The binder, an antibody Fv, covers a surface of a PqqD family protein from Actinomycetes where strands meet helices. Acidic side chains are scattered across this surface, around a patch of alanine, leucine and valine.

Target: MTPDSVPVPRLDVRFRNIRGQVLIARGEDALELTEAAAFVFRRIDGTRTVRRIGEELAAEYGIGADEAVTDAGDVLTHLAEAGFIGVEAPSS

Starting design: VH: QVQLVQSGAEVKKPGSSVKVSCKASGYTFTIYGISWVRQAPGQGLEWIGGIGPHSGTANYNAKFQGRVTITVDKSTTTAYMELSSLRSEDTAVYFCARGLSKWIISGGDVWGQGTTVTVSS VL: DIQMTQSPSSLSASVGDRVTITCKASQSIRDFLAWYQQKPGKAPKFLIYAASKLQSGVPDRFSGSGSGTDFTLTISSLQPEDFATYFCQQDKLTPLTFGQGTKLEIK

Predicted starting complex, target first:
């Protein structure tokens, strides 16, 4: 994903927090997230770009904006490849 | 330069508690998870629990739920693991480890040196 | 919980040998699999993440393969410093779980 990509939530994916265990689930499959990854996942709304999500991550964790945008792109690419989110290319 | 340094060895009586510290340095403490893992003599590795240092939210292996508390102090970049109601079976080396990834919970790419806890009557 | 089963439990080999250790998960863990090396009295040393990716500073005689439930660690030409116990570990879901270990001994 690039910083201008817009990740899209999937209707068949659920987010759960069970006694400090943060999960996303799709059917019988589940993936457990760190708190930082969960922060990124909860920002996916079909309108925020990867850049905007990264800037929000930077503000929350007090890390550099460029690092955070790269980090958000990496985790969002991983989640898309695992089938837990969709991606739309930037439109003109 | 990433380093985890643990507190020294402990000898404890059954029924008591132990608190092990893990001082982190060389990285941004709050963005990586910390795990606690133990190894009984001649045995394999057992995950005790982990913590997200930003929120201070811990999760635990159900085997230890009710006996273990994992905490962090952000100002000293130190994680703690406290195990109560100690039994002889709790005799082990206790390790802290930094998660491999900011994003995926993991055992760890950097480990502390280990803290030997001996529980004997 | 996801159980991790390693085989063999122990293995004797000579310097220069090719060694293969396997790890099986009780359910799909995709590629969320790590390999560790541990010498007596030491903390585990991280070798491989994401089933196949070498950690920085790990010799390239170490390689990992597999996905889903079946995974392999290979040492292509065994060196004297490679005699140790090896663990796999899944990091898809907590509780994080380890294989029981494979002790690699000099023949």
């Amino acid at each position: 994903m690039t910083p201008d990509s817009v990740p899209v939530p999937r209707l068949d994916v659920r987010f759960r927090n069970i006694r400090g265990q943060v999960l996303i689930a799709r059917g019988e499959d589940a993936l457990e997230l760190t708190e930082a990854a969960a922060f990124v996942f909860r920002r996916i709304d079909g309108t925020r770009t990867v850049r905007r999500i990264g800037e929000e991550l930077a503000a929350e964790y007090g890390i550099g904006a460029d690092e955070a945008v790269t980090d958000a792109g990496d985790v969002l690419t991983h989640l898309a490849e695992a089938g837990f989110i969709g991606v739309e290319a930037p439109s003109s | 330069q990433v380093q985890l340094v643990q507190s020294g060895a402990e000898v404890k009586k059954p029924g008591s508690s132990v608190k092990v510290s893990c001082k982190a340095s060389g990285y941004t403490f709050t963005i990586y998870g910390i795990s606690w893992v133990r190894q009984a003599p001649g045995q394999g590795l057992e995950w005790i629990g982990g913590i997200g240092p930003h929120s201070g939210t811990a999760n635990y292996n159900a085997k230890f739920q009710g006996r273990v508390t994992i905490t962090v102090d952000k100002s000293t970049t130190t994680a703690y693991m406290e195990l109560s109601s100690l039994r002889s079976e709790d005799t082990a080396v206790y390790f802290c480890a930094r998660g491999l990834s900011k994003w995926i919970i993991s055992g760890g790419d950097v480990w502390g040196q280990g803290t030997t806890v001996t529980v004997s009557s | 919980d996801i159980q991790m089963t390693q085989s063999p439990s122990s293995l004797s080999a000579s310097v220069g040998d090719r060694v293969t250790i396997t790890c099986k998960a009780s359910q799909s863990i995709r590629d969320f699999l790590a390999w560790y090396q541990q010498k007596p009295g030491k903390a585990p040393k991280f070798l491989i993440y994401a089933a196949s990716k070498l950690q920085s500073g790990v010799p390239d005689r170490f390689s990992g393969s597999g996905s889903g439930t079946d995974f392999t660690l290979t040492i292509s030409s065994l060196q004297p410093e490679d005699f140790a116990t090896y663990f796999c570990q899944q990091d898809k879901l907590t509780p994080l779980t380890f294989g029981q270990g494979t002790k690699l001994e000099i023949k």

All structures and outcomes here are a model's predictions, plausible but unconfirmed by measurement. Numbering is sequential along each chain. Every replacement is in the binder's heavy or light chain, and each candidate is built from and compared with the best design so far.

## Candidate 1

Q: What do heavy T30F, G52N and H54M do?

A: The candidate ranks far worse, and the model cannot place it reliably. Heavy H54 had hydrogen-bonded to target E60, which methionine cannot mimic, though any of the replacements could be responsible.

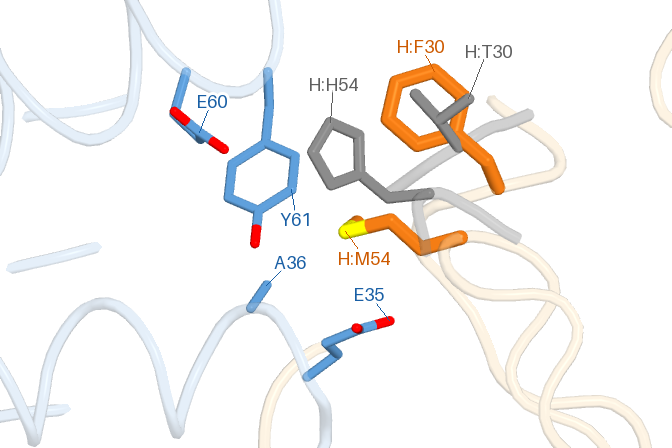
Heavy H54M and T30F (old side chains gray, new orange) beside target E35, E60 and Y61 (blue). In every panel, a dashed line is a polar contact in that particular model; some don't hold up in repeat predictions, and the text doesn't count them.

## Candidate 2

Q: How do heavy S55Y and T57L fare with light K92F?

A: They score far below the start, with no dependable pose. Aromatic rings may disrupt heavy S55's hydrogen bonding to target E35 and light K92's salt bridge to target D29.

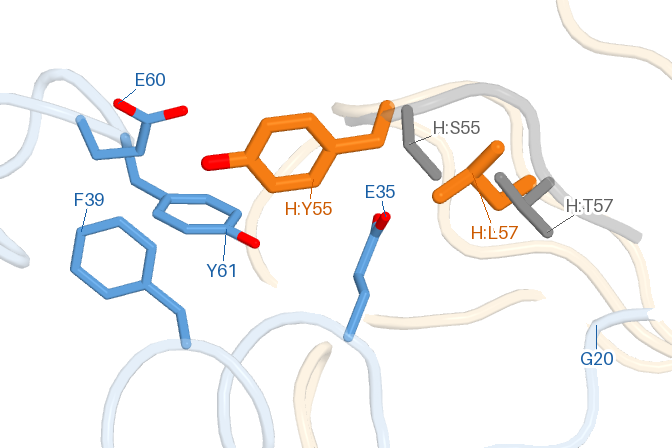
Heavy S55Y and T57L, overlaid on the earlier pose, near target G20 and E35.

## Candidate 3

Q: What about heavy H54W and S101D?

A: Binding is far less likely, by the model, and the pose is uncertain. Tryptophan may fit poorly where histidine met target E60 and Y61, but its effect cannot be separated from the aspartate's.

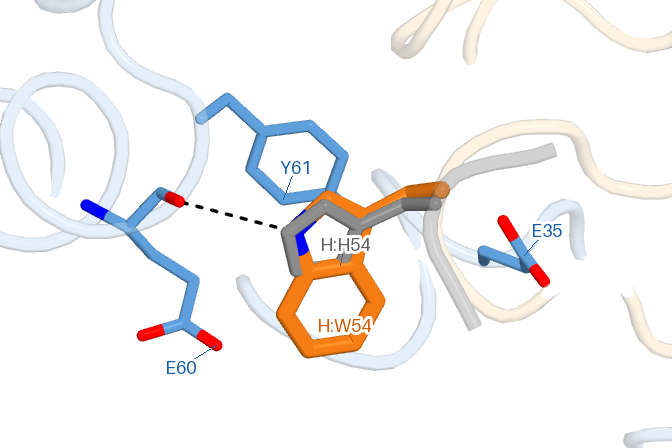
Heavy H54W near target E35, E60 and Y61.

## Candidate 4

Q: What follows from heavy S55K, N59E and W103N?

A: This set ranks far worse and yields no trustworthy structure. Plausibly, asparagine cannot fill tryptophan's place against target A36, A37, L57 and V75, while glutamate repels target E32, heavy N59's former hydrogen-bond partner.

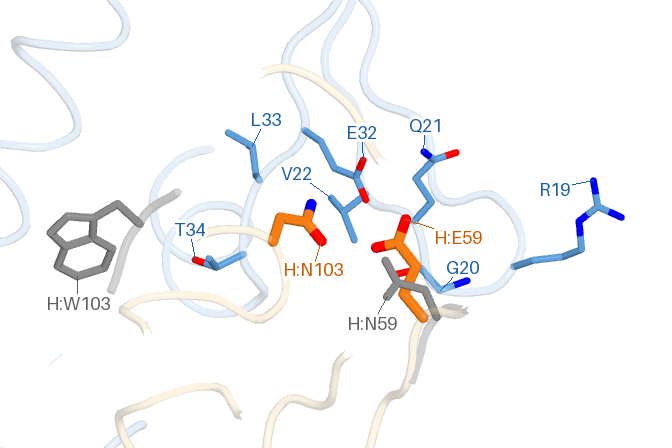
Heavy W103N and N59E, overlaid on the earlier pose, near target Q21, E32 and T34.

## Candidate 5

Q: How do heavy G33R and W103F compare?

A: They score above the start and are carried forward. Phenylalanine keeps tryptophan's packing against target A36, A37, L57, D71 and V75, so a smaller ring seems sufficient. Heavy R33, like the glycine, makes no steady target contact. The contacts do not explain the gain.

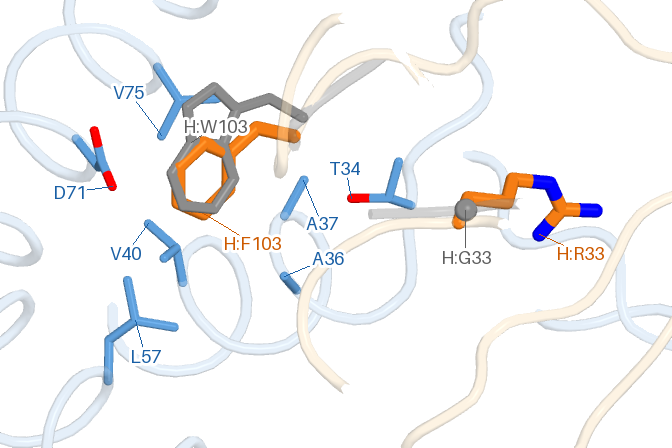
Heavy W103F and G33R with target T34, A37, L57 and V75.

## Candidate 6

Q: What happens with heavy H54E and K102R plus light L93Y?

A: The result ranks far worse. Heavy E54 loses the hydrogen bond to target E60 and may repel it. Heavy R102 keeps the salt bridge to target D71 but loses E67. Light Y93 gains a hydrogen bond to target A30's backbone, apparently too little to compensate.

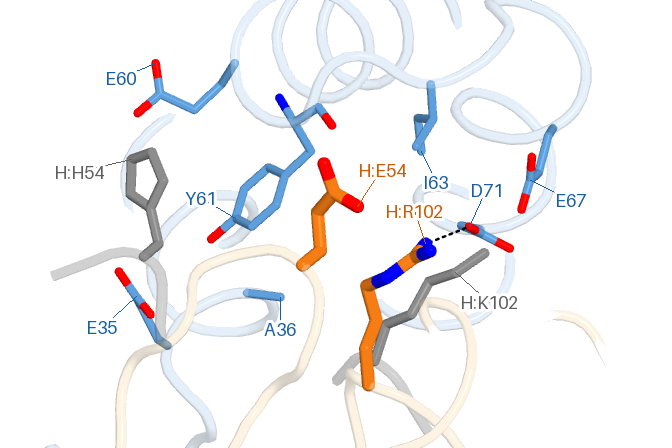
Heavy K102R and H54E near target E60, E67 and D71.

## Candidate 7

Q: Where do heavy T28N, K102G and F103S land?

A: They score below the best design so far. Heavy N28 adds a hydrogen bond to target Y61's backbone, but glycine gives up the salt bridges to target E67 and D71, and serine scarcely reaches the hydrophobic patch. The losses probably dominate.

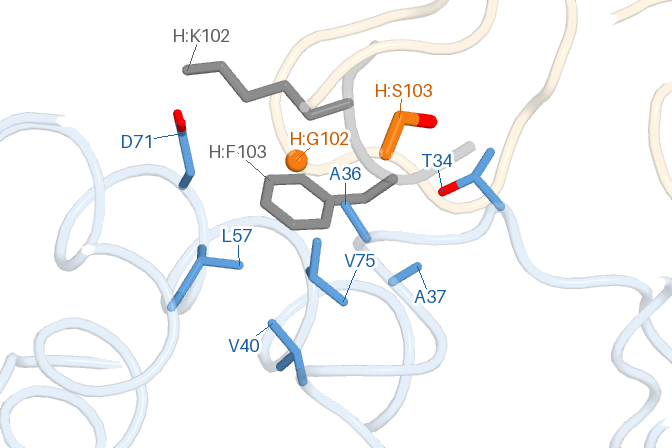
Heavy F103S and K102G with target A37, D71 and V75.

## Candidate 8

Q: What comes of heavy G52N with light R30W and T94F?

A: By the model, this candidate is far less likely to bind. Light W30 gains packing against target F84 but trades a salt bridge to target D29 for a hydrogen bond. Light F94 loses threonine's hydrogen bonds to target Q21 and E32. This edge seems to prefer polar partners.

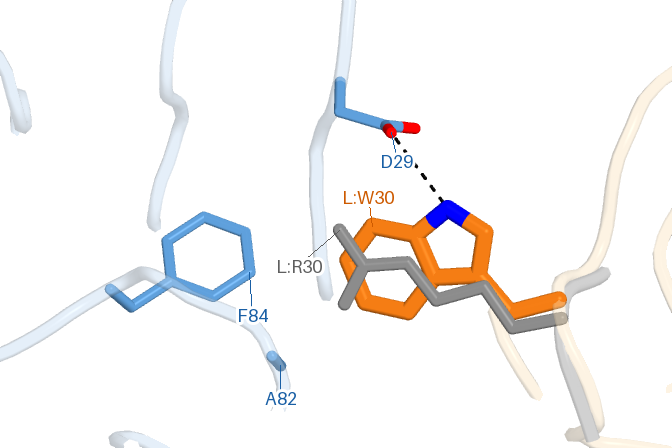
Light R30W beside target D29, A82 and F84.

## Candidate 9

Q: And heavy H54F with T57L?

A: The pair ranks far worse. Leucine rests against target G20 as threonine did. Phenylalanine still lies against target E60 and Y61 but cannot hydrogen-bond to E60, suggesting that histidine offers more than a ring.

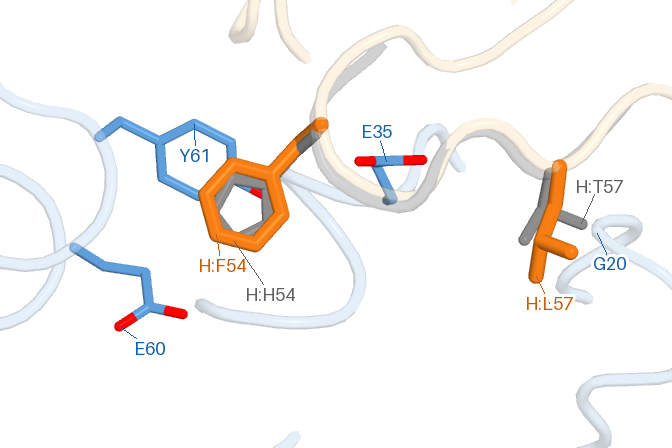
Heavy H54F and T57L near target G20, E60 and Y61.

## Candidate 10

Q: What if heavy F103W accompanies light F32L?

A: The ranking is about level, and neither is kept. Tryptophan covers much the same patch as phenylalanine. Light L32 gives up packing against target L31 and H78, which heavy I104 takes over, perhaps offsetting the loss.

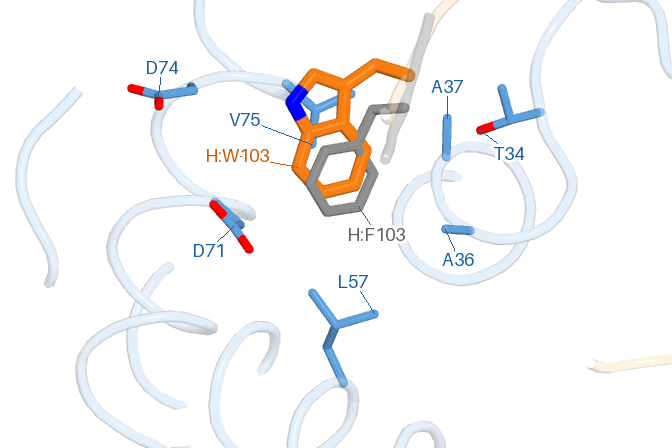
Heavy F103W with target A36, A37, D71 and V75.

## Candidate 11

Q: What do heavy T57N, G99F and I104Y do?

A: They rank better, and all are kept. Where isoleucine only grazed the target, heavy Y104 lies against target L31, L33, V75 and H78 and hydrogen-bonds to H78. Heavy N57 gains a hydrogen bond to target E35, while heavy F99 just brushes target T34. Both the ring's reach and the polar contacts may contribute.

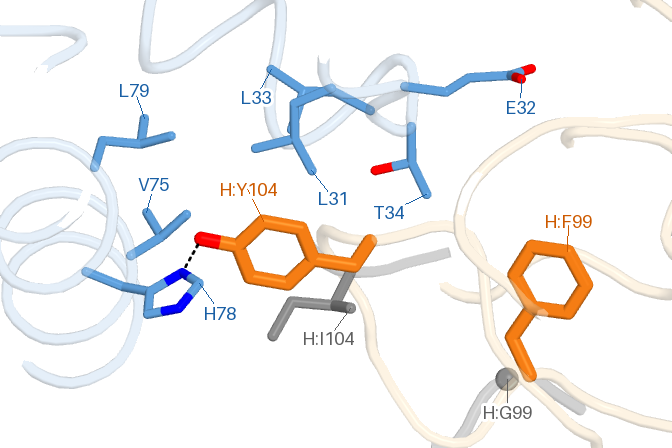
Heavy I104Y and G99F with target L31, L33, T34 and H78.

## Candidate 12

Q: How do heavy A58T and Y104I fare?

A: They score far below the best design so far. Heavy position 58 hardly meets the target either way, so the likelier cause is losing tyrosine's packing and its hydrogen bond to target H78.

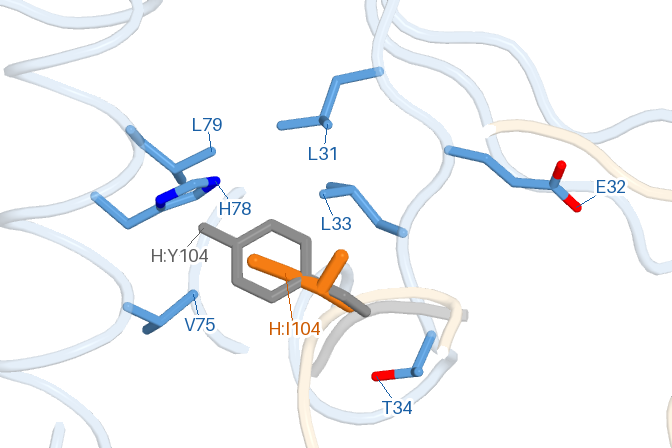
Heavy Y104I beside target L31, L33 and H78.

## Candidate 13

Q: What about heavy H54Y, F103K and Y104L?

A: The model finds binding far less likely and settles on no reliable pose. Charged lysine probably suits the hydrophobic patch poorly, though the partners of target E60 and H78 change too.

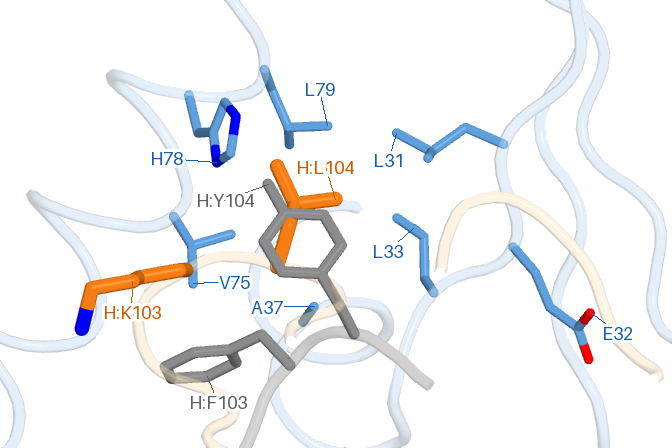
Heavy Y104L and F103K near target L33, A37, V75 and H78.

## Candidate 14

Q: What happens with heavy L100Y and S101D plus light K92R?

A: The candidate ranks better and becomes the best design so far. Light K92 had only glancing contacts by this stage, whereas arginine forms a salt bridge to target D29 and a hydrogen bond to target A30's backbone. That may explain the gain, though the heavy replacements, which lack steady target contacts, could act indirectly.

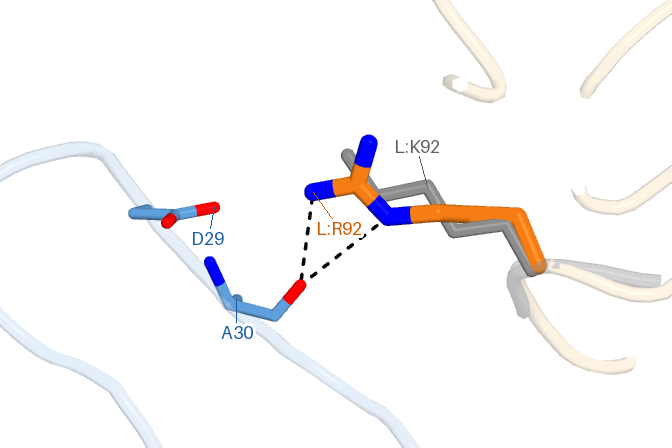
Light K92R beside target D29 and A30.

## Candidate 15

Q: Where do heavy S55A, K102S and Y104F land?

A: They rank far worse. Heavy F104 packs more widely than tyrosine, reaching target L79, but alanine loses the side-chain hydrogen bond to target E35, and serine the salt bridges to target E67 and D71. Extra packing apparently cannot make up for these.

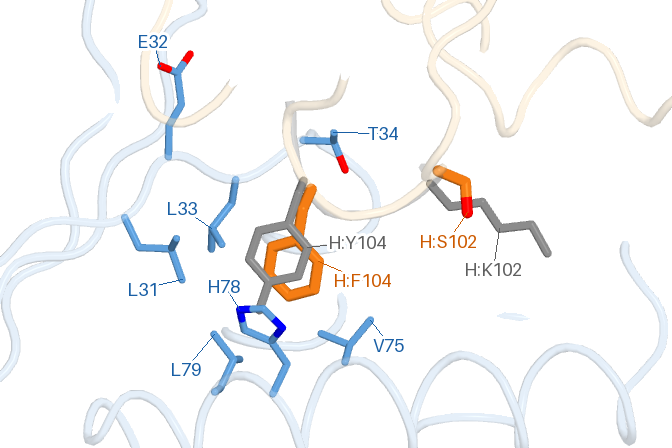
Heavy Y104F and K102S with target L33, H78 and L79.

## Candidate 16

Q: How do heavy I31F, N57S and D101S compare?

A: They score far below the best design so far. Heavy F31 adds packing against target A36 and L57, but heavy S57 loses asparagine's hold on target R19 and E35. That loss may matter, as might an indirect effect of removing heavy D101.

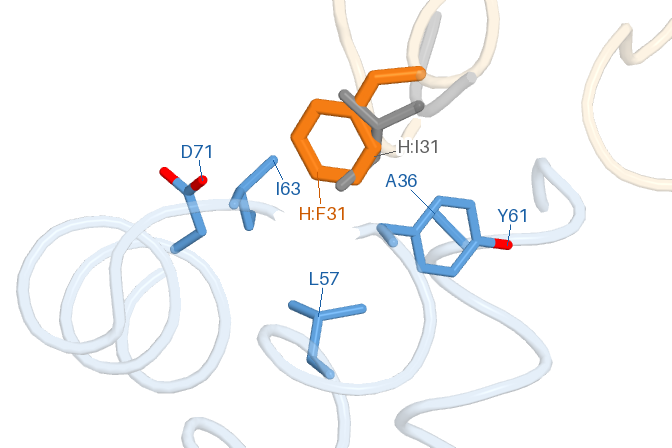
Heavy I31F near target A36, L57, Y61 and I63.

## The best design and its lessons

Candidate 14 is the best overall and ranks far better than the start. It carries heavy G33R, T57N, G99F, L100Y, S101D, W103F and I104Y, plus light K92R.

Final design: VH: QVQLVQSGAEVKKPGSSVKVSCKASGYTFTIYRISWVRQAPGQGLEWIGGIGPHSGNANYNAKFQGRVTITVDKSTTTAYMELSSLRSEDTAVYFCARFYDKFYISGGDVWGQGTTVTVSS VL: DIQMTQSPSSLSASVGDRVTITCKASQSIRDFLAWYQQKPGKAPKFLIYAASKLQSGVPDRFSGSGSGTDFTLTISSLQPEDFATYFCQQDRLTPLTFGQGTKLEIK

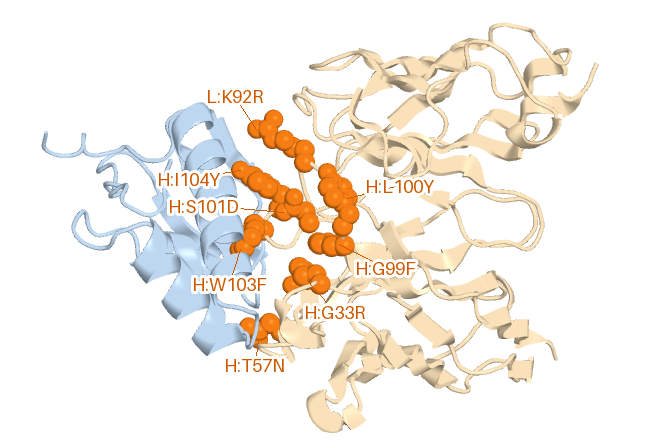
The final complex, with the target pale blue, the binder pale orange and side chains that differ from the start as orange spheres.

Because replacements come in groups, preferences at single positions are inferred. The predictions favor an aromatic center: phenylalanine or tryptophan at heavy 103 against target A36, A37 and V75, and tyrosine at heavy 104 against target L33 and H78.

Around it, they favor partners for the target's acids. These are positive charges at heavy K102 for target E67 and D71 and at light R30 and R92 for target D29, and hydrogen-bond donors at heavy H54 for target E60, heavy S55 and N57 for target E35, and light T94 for target E32. They disfavor small polar or charged residues at heavy 103, acids facing the target's acids, and trading the surrounding polar contacts for hydrophobic bulk.